Student: The target is a bacterial bacteriocin immunity protein: MNNNKKNQYLEMFLDIADELLQEQKIKSRRDFSSRYLNKCSNYIGSLVYQDKKPSIASGWTLFVNLNRQKQLPQWQKKLSDTLYNMALKD

The starting nanobody, numbered sequentially rather than by an antibody scheme, is: QVQLVESGGGLVRTGGSLRLSCAASGSLSGSSRYKWYRQAPGLQREWIATISPSGSTYYASSVEGRFTGSRENEETVYLYLNNLEPEDTAVYYCEVFLTRSGQTYWGQGTQVTVSS

Folding the sequences together gives this model.
């Protein structure tokens, strides 16, 4: 069964949100959307429902927010690597 | 109430392989996010792998390419340790985070010893 079409970029956002939830830095995915992505509160939930990629701009916004707050340094590196590679492919 | 049990540790020679298991007692409610850590004597506990609810995997640079995580289901994950070196000697721990409840559980750890 070939169900390997993955939105790995979206999954990384969700993984980062889950880390922030586990560290009690956010209360919900809605909180993540507004405070870390600077989007409306339903942004990440809407992407999950539609299985769509977050914008590259929202990815860099997420990086900046994590970096300014010195949060999740290993995820900061993975995120920036991903954004860089996506920019090269497009 | 969730109990995690790691297993599969042991003594292995340099270049050897092991498979570690992490199993939760009973059914977990909601999505589970697993992490593997290790702690060598006198050192801080080190994150080494994450297995997301979707089965995506992420690794620390110290183990990438040698270790592989996988998910069997919500209650069981594995960590395949390949090309082991003496520096991999540590107690290996799994952690599960339940995203719906916000609860975190740890296992007791399993010892991996790599002889030269």
């Amino acid at each position: 069964m070939n169900n390997n079409k993955k939105n790995q970029y979206l999954e990384m956002f969700l993984d980062i949100a889950d880390e922030l939830l586990q560290e009690q830095k956010i209360k919900s995915r809605r909180d993540f959307s507004s405070r870390y992505l600077n989007k409306c509160s339903n942004y990440i939930g809407s992407l999950v429902y539609q299985d769509k990629k977050p914008s590259i701009a929202s990815g860099w916004t997420l990086f900046v927010n994590l970096n300014r707050q010195k949060q999740l340094p290993q995820w900061q590196k993975k995120l920036s690597d991903t954004l860089y590679n996506m920019a090269l492919k497009d | 109430q969730v109990q995690l049990v790691e297993s599969g540790g042991g003594l292995v020679r340099t270049g050897g392989s092991l498979r570690l298991s992490c199993a939760a007692s009973g059914s977990l409610s909601g999505s589970s996010r697993y992490k593997w850590y290790r702690q060598a004597p006198g050192l801080q506990r080190e994150w080494i792998a994450t297995i997301s609810p979707s089965g995506s995997t992420y690794y620390a640079s110290s183990v990438e390419g040698r270790f592989t995580g996988s998910r069997e289901n919500e209650e069981t994950v594995y960590l395949y340790l390949n090309n082991l070196e003496p520096e991999d000697t540590a107690v290996y721990y799994c952690e599960v985070f339940l995203t719906r409840s916000g609860q975190t559980y740890w296992g007791q750890g399993t010892q991996v010893t790599v002889s030269s």

Tutor: All the structures and effects discussed here are computed predictions about the binding interface, not measurements.

Student: Does S52Y, in the nanobody's CDR2, favour binding or disfavour it?

Tutor: It is predicted to disfavour it. S52 only grazes the target's D15, and with tyrosine there the nanobody has no reliable placement. The ring may be too bulky for this arrangement. The starting design remains our template, the best so far.

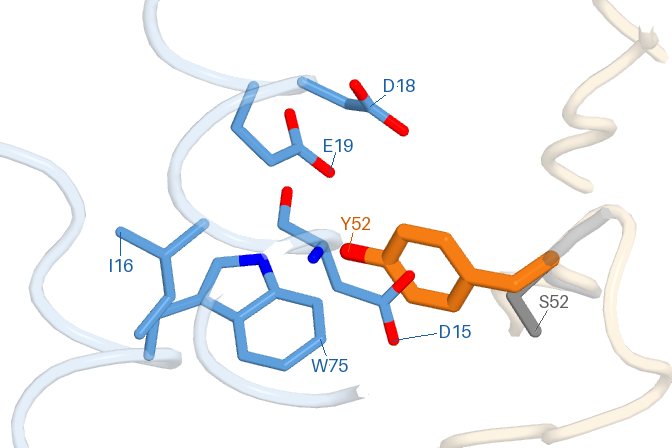
S52Y laid onto the earlier pose near target D15, E19 and W75, with the old side chain gray, the new one orange and target residues blue. Dashes in these pictures mark polar contacts in a single prediction; a bond that most other predictions lack is treated as absent in the text.

Student: Before I put G102R, in CDR3, on the order sheet, does it hurt binding?

Tutor: No, it is predicted to help. Glycine makes no lasting contact, whereas arginine reaches a target loop, lying against K27 and hydrogen bonding to its backbone. That apparently outweighs a lost contact between the binder's T99 and target D18. G102R joins the template.

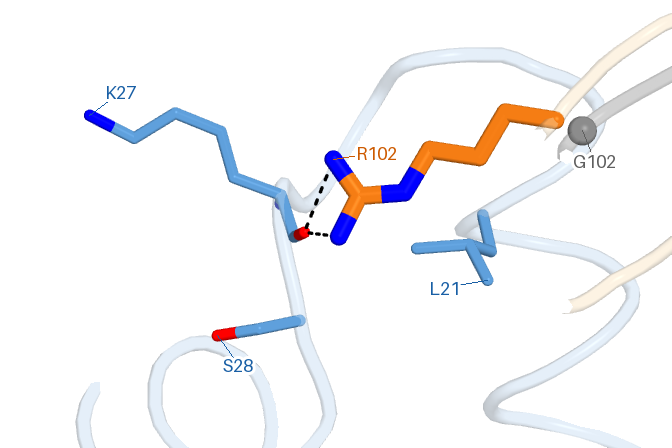
G102R beside target L21, K27 and S28.

Student: What is the expected outcome of F97H, also in CDR3, relative to the template?

Tutor: Binding is likely much impaired. F97 rests against L21 and Q22 on a target helix, and with histidine no dependable complex emerges. A smaller, more polar ring probably covers that patch poorly. We keep F97.

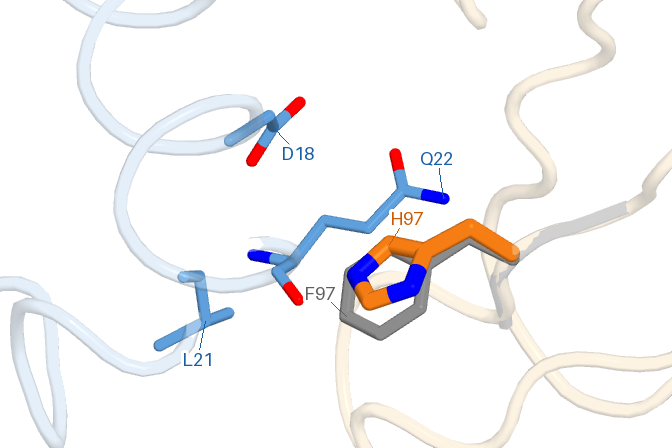
F97H laid onto the earlier pose, near target D18, L21 and Q22.

Student: In the model, does R102K tighten or loosen the complex?

Tutor: Neither; the modelled strength is about the same. Lysine keeps the hydrogen bond to the target's K27 backbone and leans on L21 instead of K27. Either long, positive side chain seems able to reach the loop. Arginine stays.

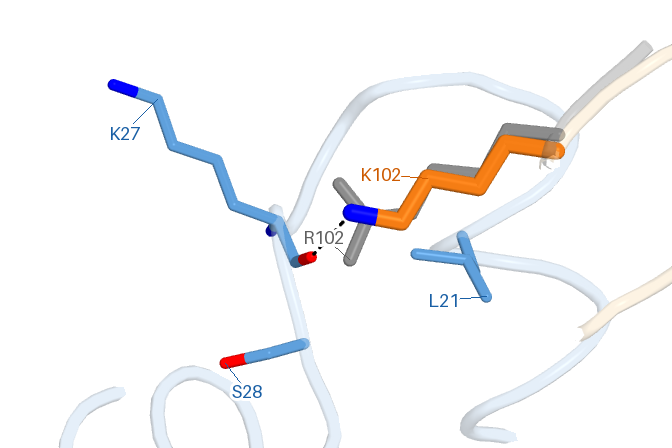
R102K beside target L21, K27 and S28.

Student: What do K35T in CDR1, Y58K in CDR2, and E95L and F97T in CDR3 together do to the complex?

Tutor: They are predicted to weaken it, and the pose changes. K35 loses its salt bridge to target E19, and both it and E95 give up hydrogen bonds to Q22. T97 makes no lasting contact. Y58 hydrogen bonds to target D15 and lies against W75 and K78, but K58 bonds to the Q22 backbone instead. No single mutation can take the blame, and none is kept.

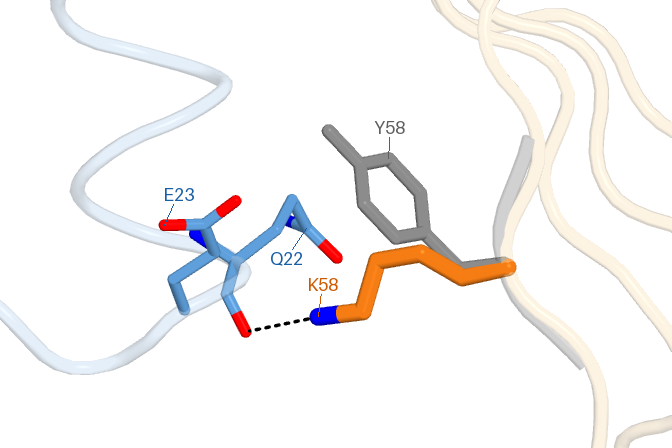
Y58K near target Q22 and E23, with the old binder laid onto the new pose.

Student: R33T in CDR1, S52H and S54Y in CDR2, plus R102E: good idea or bad idea?

Tutor: Neither, really. Predicted binding holds steady, in a different pose. R33's salt bridges to target D15, D18 and E19 give way to a threonine hydrogen bond with D18. H52 settles against D18 and E19. Y54 exchanges serine's faint contact with E11 for W75 and K78, hydrogen bonding to the latter, while E102 leaves K27 to pair with target R29. Gains and losses seem to cancel, so the template stands.

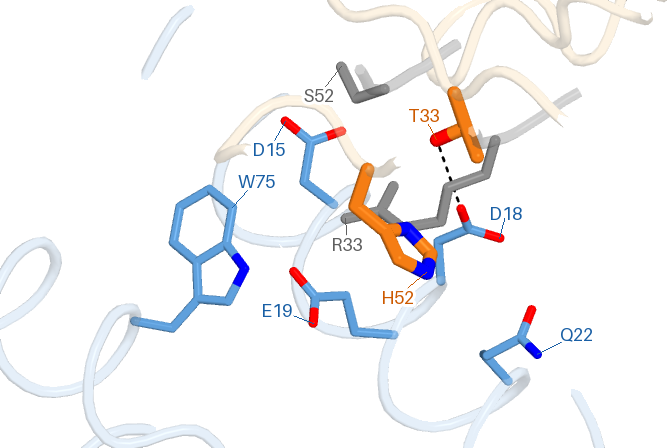
R33T and S52H among target D15, D18, E19, Q22 and W75.

Student: Does combining S56Y in CDR2 with Y58H, F97S and R102Y favour binding or disfavour it?

Tutor: The prediction disfavours it, and the nanobody sits differently. S56 only brushes target D15, while Y56 meets Q74, W75 and K78, hydrogen bonding to Q74. H58 shifts to E19, and positions 97 and 102 lose their hold on the target. The new aromatic contacts apparently cannot compensate, so we discard the set.

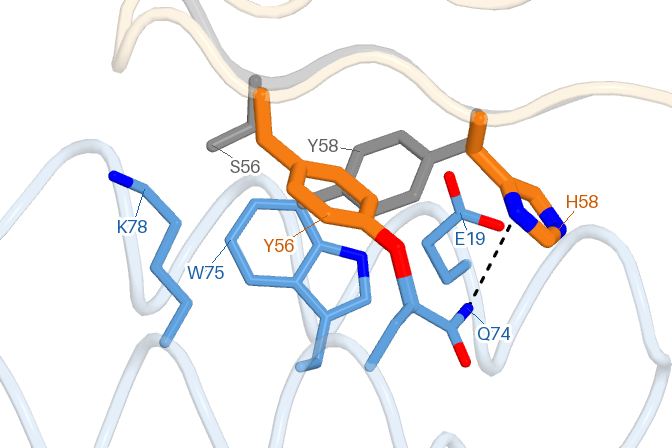
Y58H and S56Y near target E19, Q74, W75 and K78, with the old binder laid onto the new pose.

Student: Before I order F97L, does it hurt binding?

Tutor: Yes, predicted binding suffers badly. The phenylalanine's contacts with target L21 and Q22 give way to no trustworthy pose at all. Leucine is hydrophobic too, so I infer that the broad, flat ring matters as well. F97 stays.

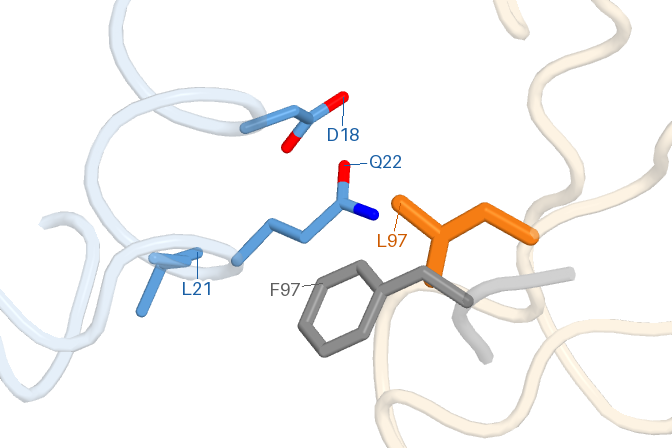
F97L beside target D18, L21 and Q22.

Student: What should I expect from F97Q relative to the template?

Tutor: Likely a large loss of binding, with the placement again uncertain. Glutamine could in principle hydrogen bond to target Q22, but it offers little nonpolar surface for L21. The template is unchanged.

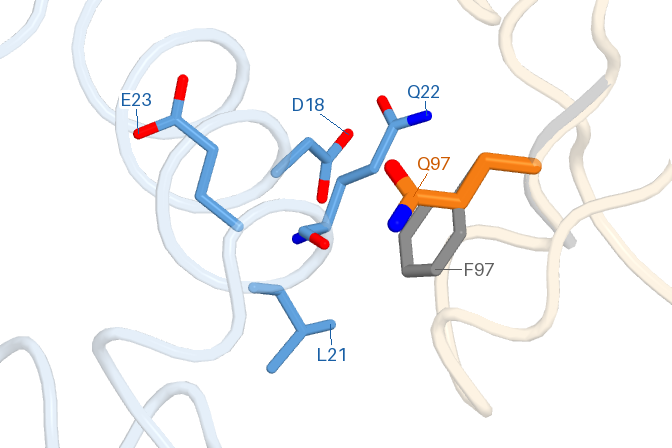
F97Q laid onto the earlier pose, near target D18, L21, Q22 and E23.

Student: In the model, does S54R tighten or loosen the complex?

Tutor: It tightens the modelled complex. Serine hardly reaches target E11, while arginine lies against it, bringing positive charge to an acidic helix face. The binder's R33 lets go of D15 and D18 and hydrogen bonds to Q22, as does the binder's T104. The benefit may come partly from this rearrangement. S54R enters the template.

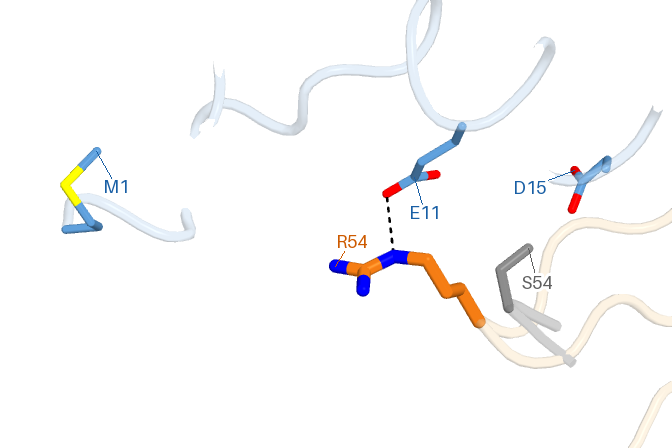
S54R near target M1, E11 and D15.

Student: What does Y58K alone do to the strength of the complex?

Tutor: It weakens it in the prediction. Tyrosine hydrogen bonds to target D15 and lies against D15, W75 and K78. Lysine forms a salt bridge with D15 and still touches W75, but loses K78. A charge pair seems a poor exchange for a ring spanning that surface, so Y58 stays.

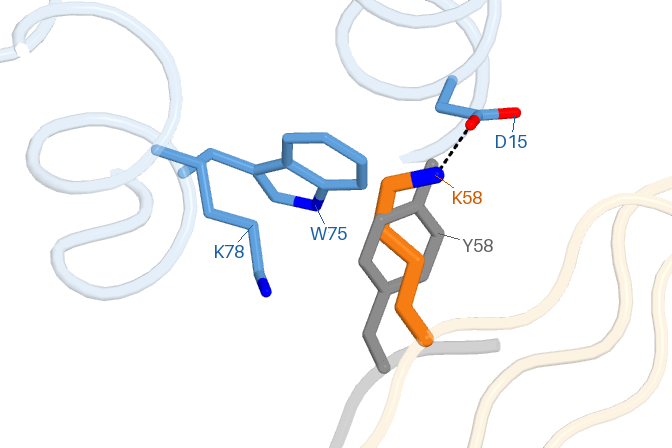
Y58K beside target D15, W75 and K78.

Student: And S52F: good idea or bad idea for binding?

Tutor: Bad idea by the prediction; binding drops sharply. Serine's light contact with target D15 goes, and no credible pose remains. As with tyrosine, I suspect crowding. Histidine fits here earlier, but only with other mutations and a different pose. We keep S52.

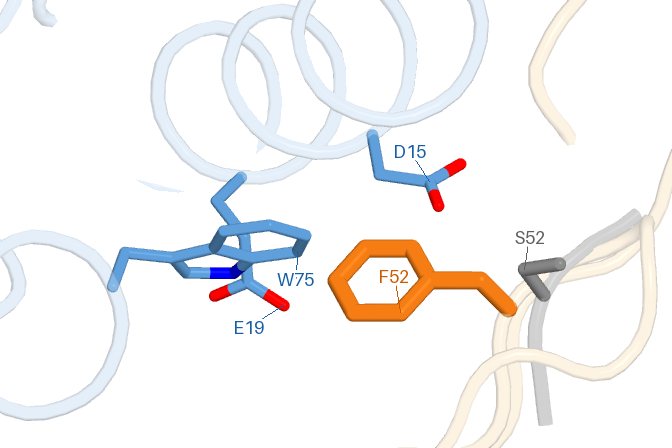
S52F near target D15, E19 and W75.

Student: Does R54G favour binding or disfavour it?

Tutor: It disfavours predicted binding. Glycine scarcely meets target E11, and the binder's R33 and T104 lose their hydrogen bonds to Q22. R33 returns to D15 and D18, but that is apparently not enough. This largely reverses the changes seen with S54R, so arginine stays.

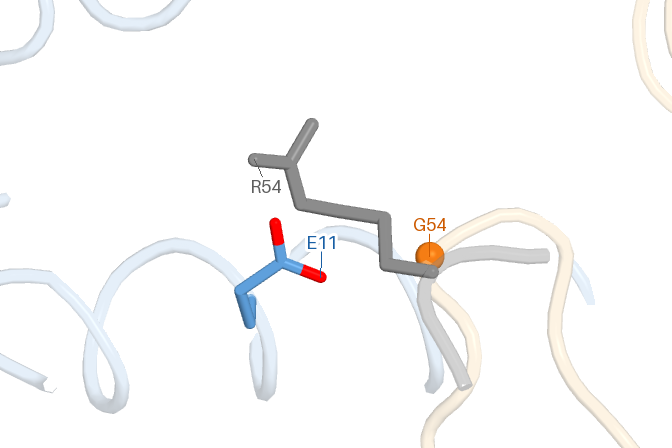
R54G beside target E11.

Student: Before S52G goes on the order sheet, does it hurt binding?

Tutor: Yes, binding is expected to suffer. Position 52 loses its slight contact with target D15, and the binder's T104 loses its bond to Q22. Meanwhile S56 gains a hydrogen bond to D15, and R33 gains contact with D18 and E19. These mixed changes don't clearly explain the loss, though glycine may make the loop too flexible. Serine remains.

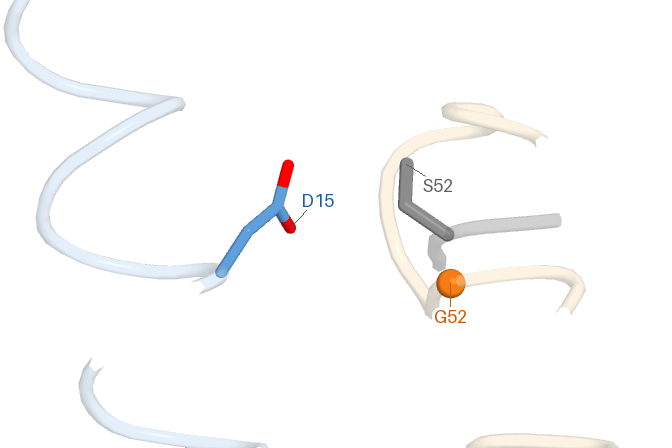
S52G beside target D15.

Student: What is the expected outcome of S56N relative to the template?

Tutor: Binding is likely improved. Serine only skims target E11 and D15, whereas asparagine hydrogen bonds to both. Its longer side chain ends in an amide, a good donor for carboxylates. The binder's S52 also gains a hydrogen bond to D15. We carry S56N forward.

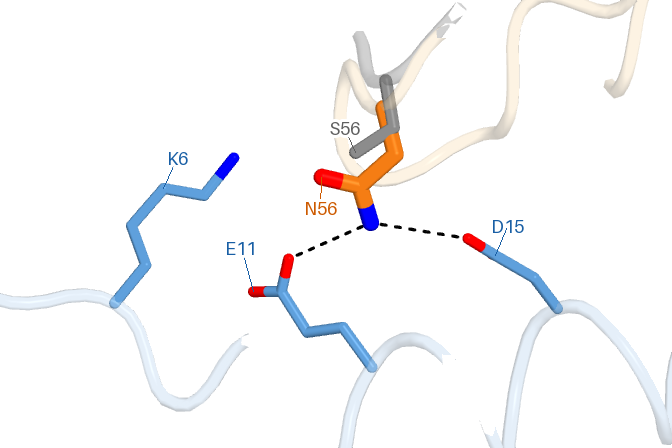
S56N near target K6, E11 and D15.

Student: In the model, does T50L, in CDR2, tighten or loosen the complex?

Tutor: Neither; the modelled strength hardly changes. Threonine is at the fringe of target E19, and leucine adds only a glancing contact with W75, probably too little to matter. The template keeps T50.

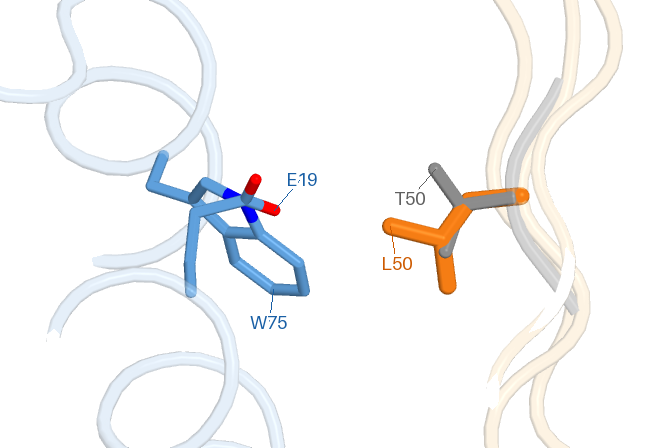
T50L near target E19 and W75.

Student: What does T50L do to the complex when combined with Y34F in CDR1 and L98V and T99I in CDR3?

Tutor: Together they are predicted to strengthen it. L50 now sits properly against target W75, a natural hydrophobic partner, and I99 touches D18 as threonine does. Positions 34 and 98 make no lasting target contact before or after, so any effect is presumably indirect. The binder's R33 gains contact with E19, and its Y59 backbone hydrogen bonds to target K78. Since T50L alone is neutral and the others are not isolated, the credit belongs to the set, which joins the template.

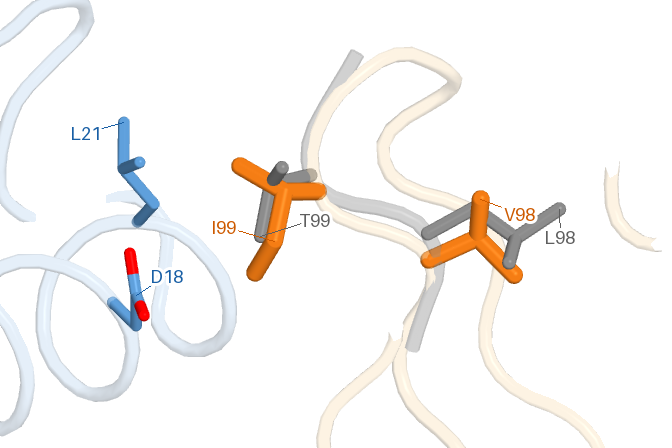
T99I and L98V near target D18 and L21.

Student: Which design is best overall?

Tutor: This latest template, carrying Y34F, T50L, S54R, S56N, L98V, T99I and G102R. It is predicted to bind far better than the start, with a confidently modelled interface: QVQLVESGGGLVRTGGSLRLSCAASGSLSGSSRFKWYRQAPGLQREWIALISPRGNTYYASSVEGRFTGSRENEETVYLYLNNLEPEDTAVYYCEVFVIRSRQTYWGQGTQVTVSS

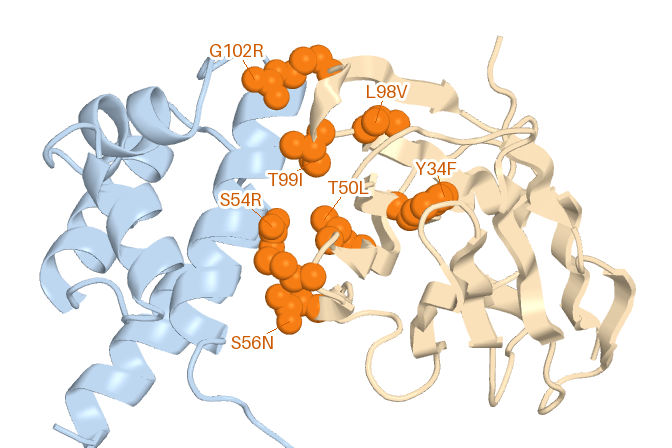
The final complex, with the target pale blue, the binder pale orange and side chains that differ from the start as orange spheres.

Student: So what does this target want from a binder?

Tutor: The predictions favour positive charges and hydrogen bond donors along its acidic helix face, E11, D15, D18 and E19. In the final model, the binder's R33 and K35 form salt bridges with E19. R54 lies against E11 and L14 and pairs with D15 and D18, despite nearby positive charge from target R29. The small polar S52 bonds to D15, and N56 to E11 and D15.

They also favour aromatic and hydrophobic cover: F97 on target L21 and Q22, Y58 across D15, W75 and K78, L50 on W75, and framework W47 on Q74. The binder's R33, E95 and T104 hydrogen bond to Q22, and a long arginine or lysine at 102 reaches the target's K27 backbone.

Above all, the predictions argue against replacing F97, even with leucine. In this pose, also avoid large rings or glycine at 52, shrinking R54, and trading Y58's ring for a positive charge, even one that makes a salt bridge.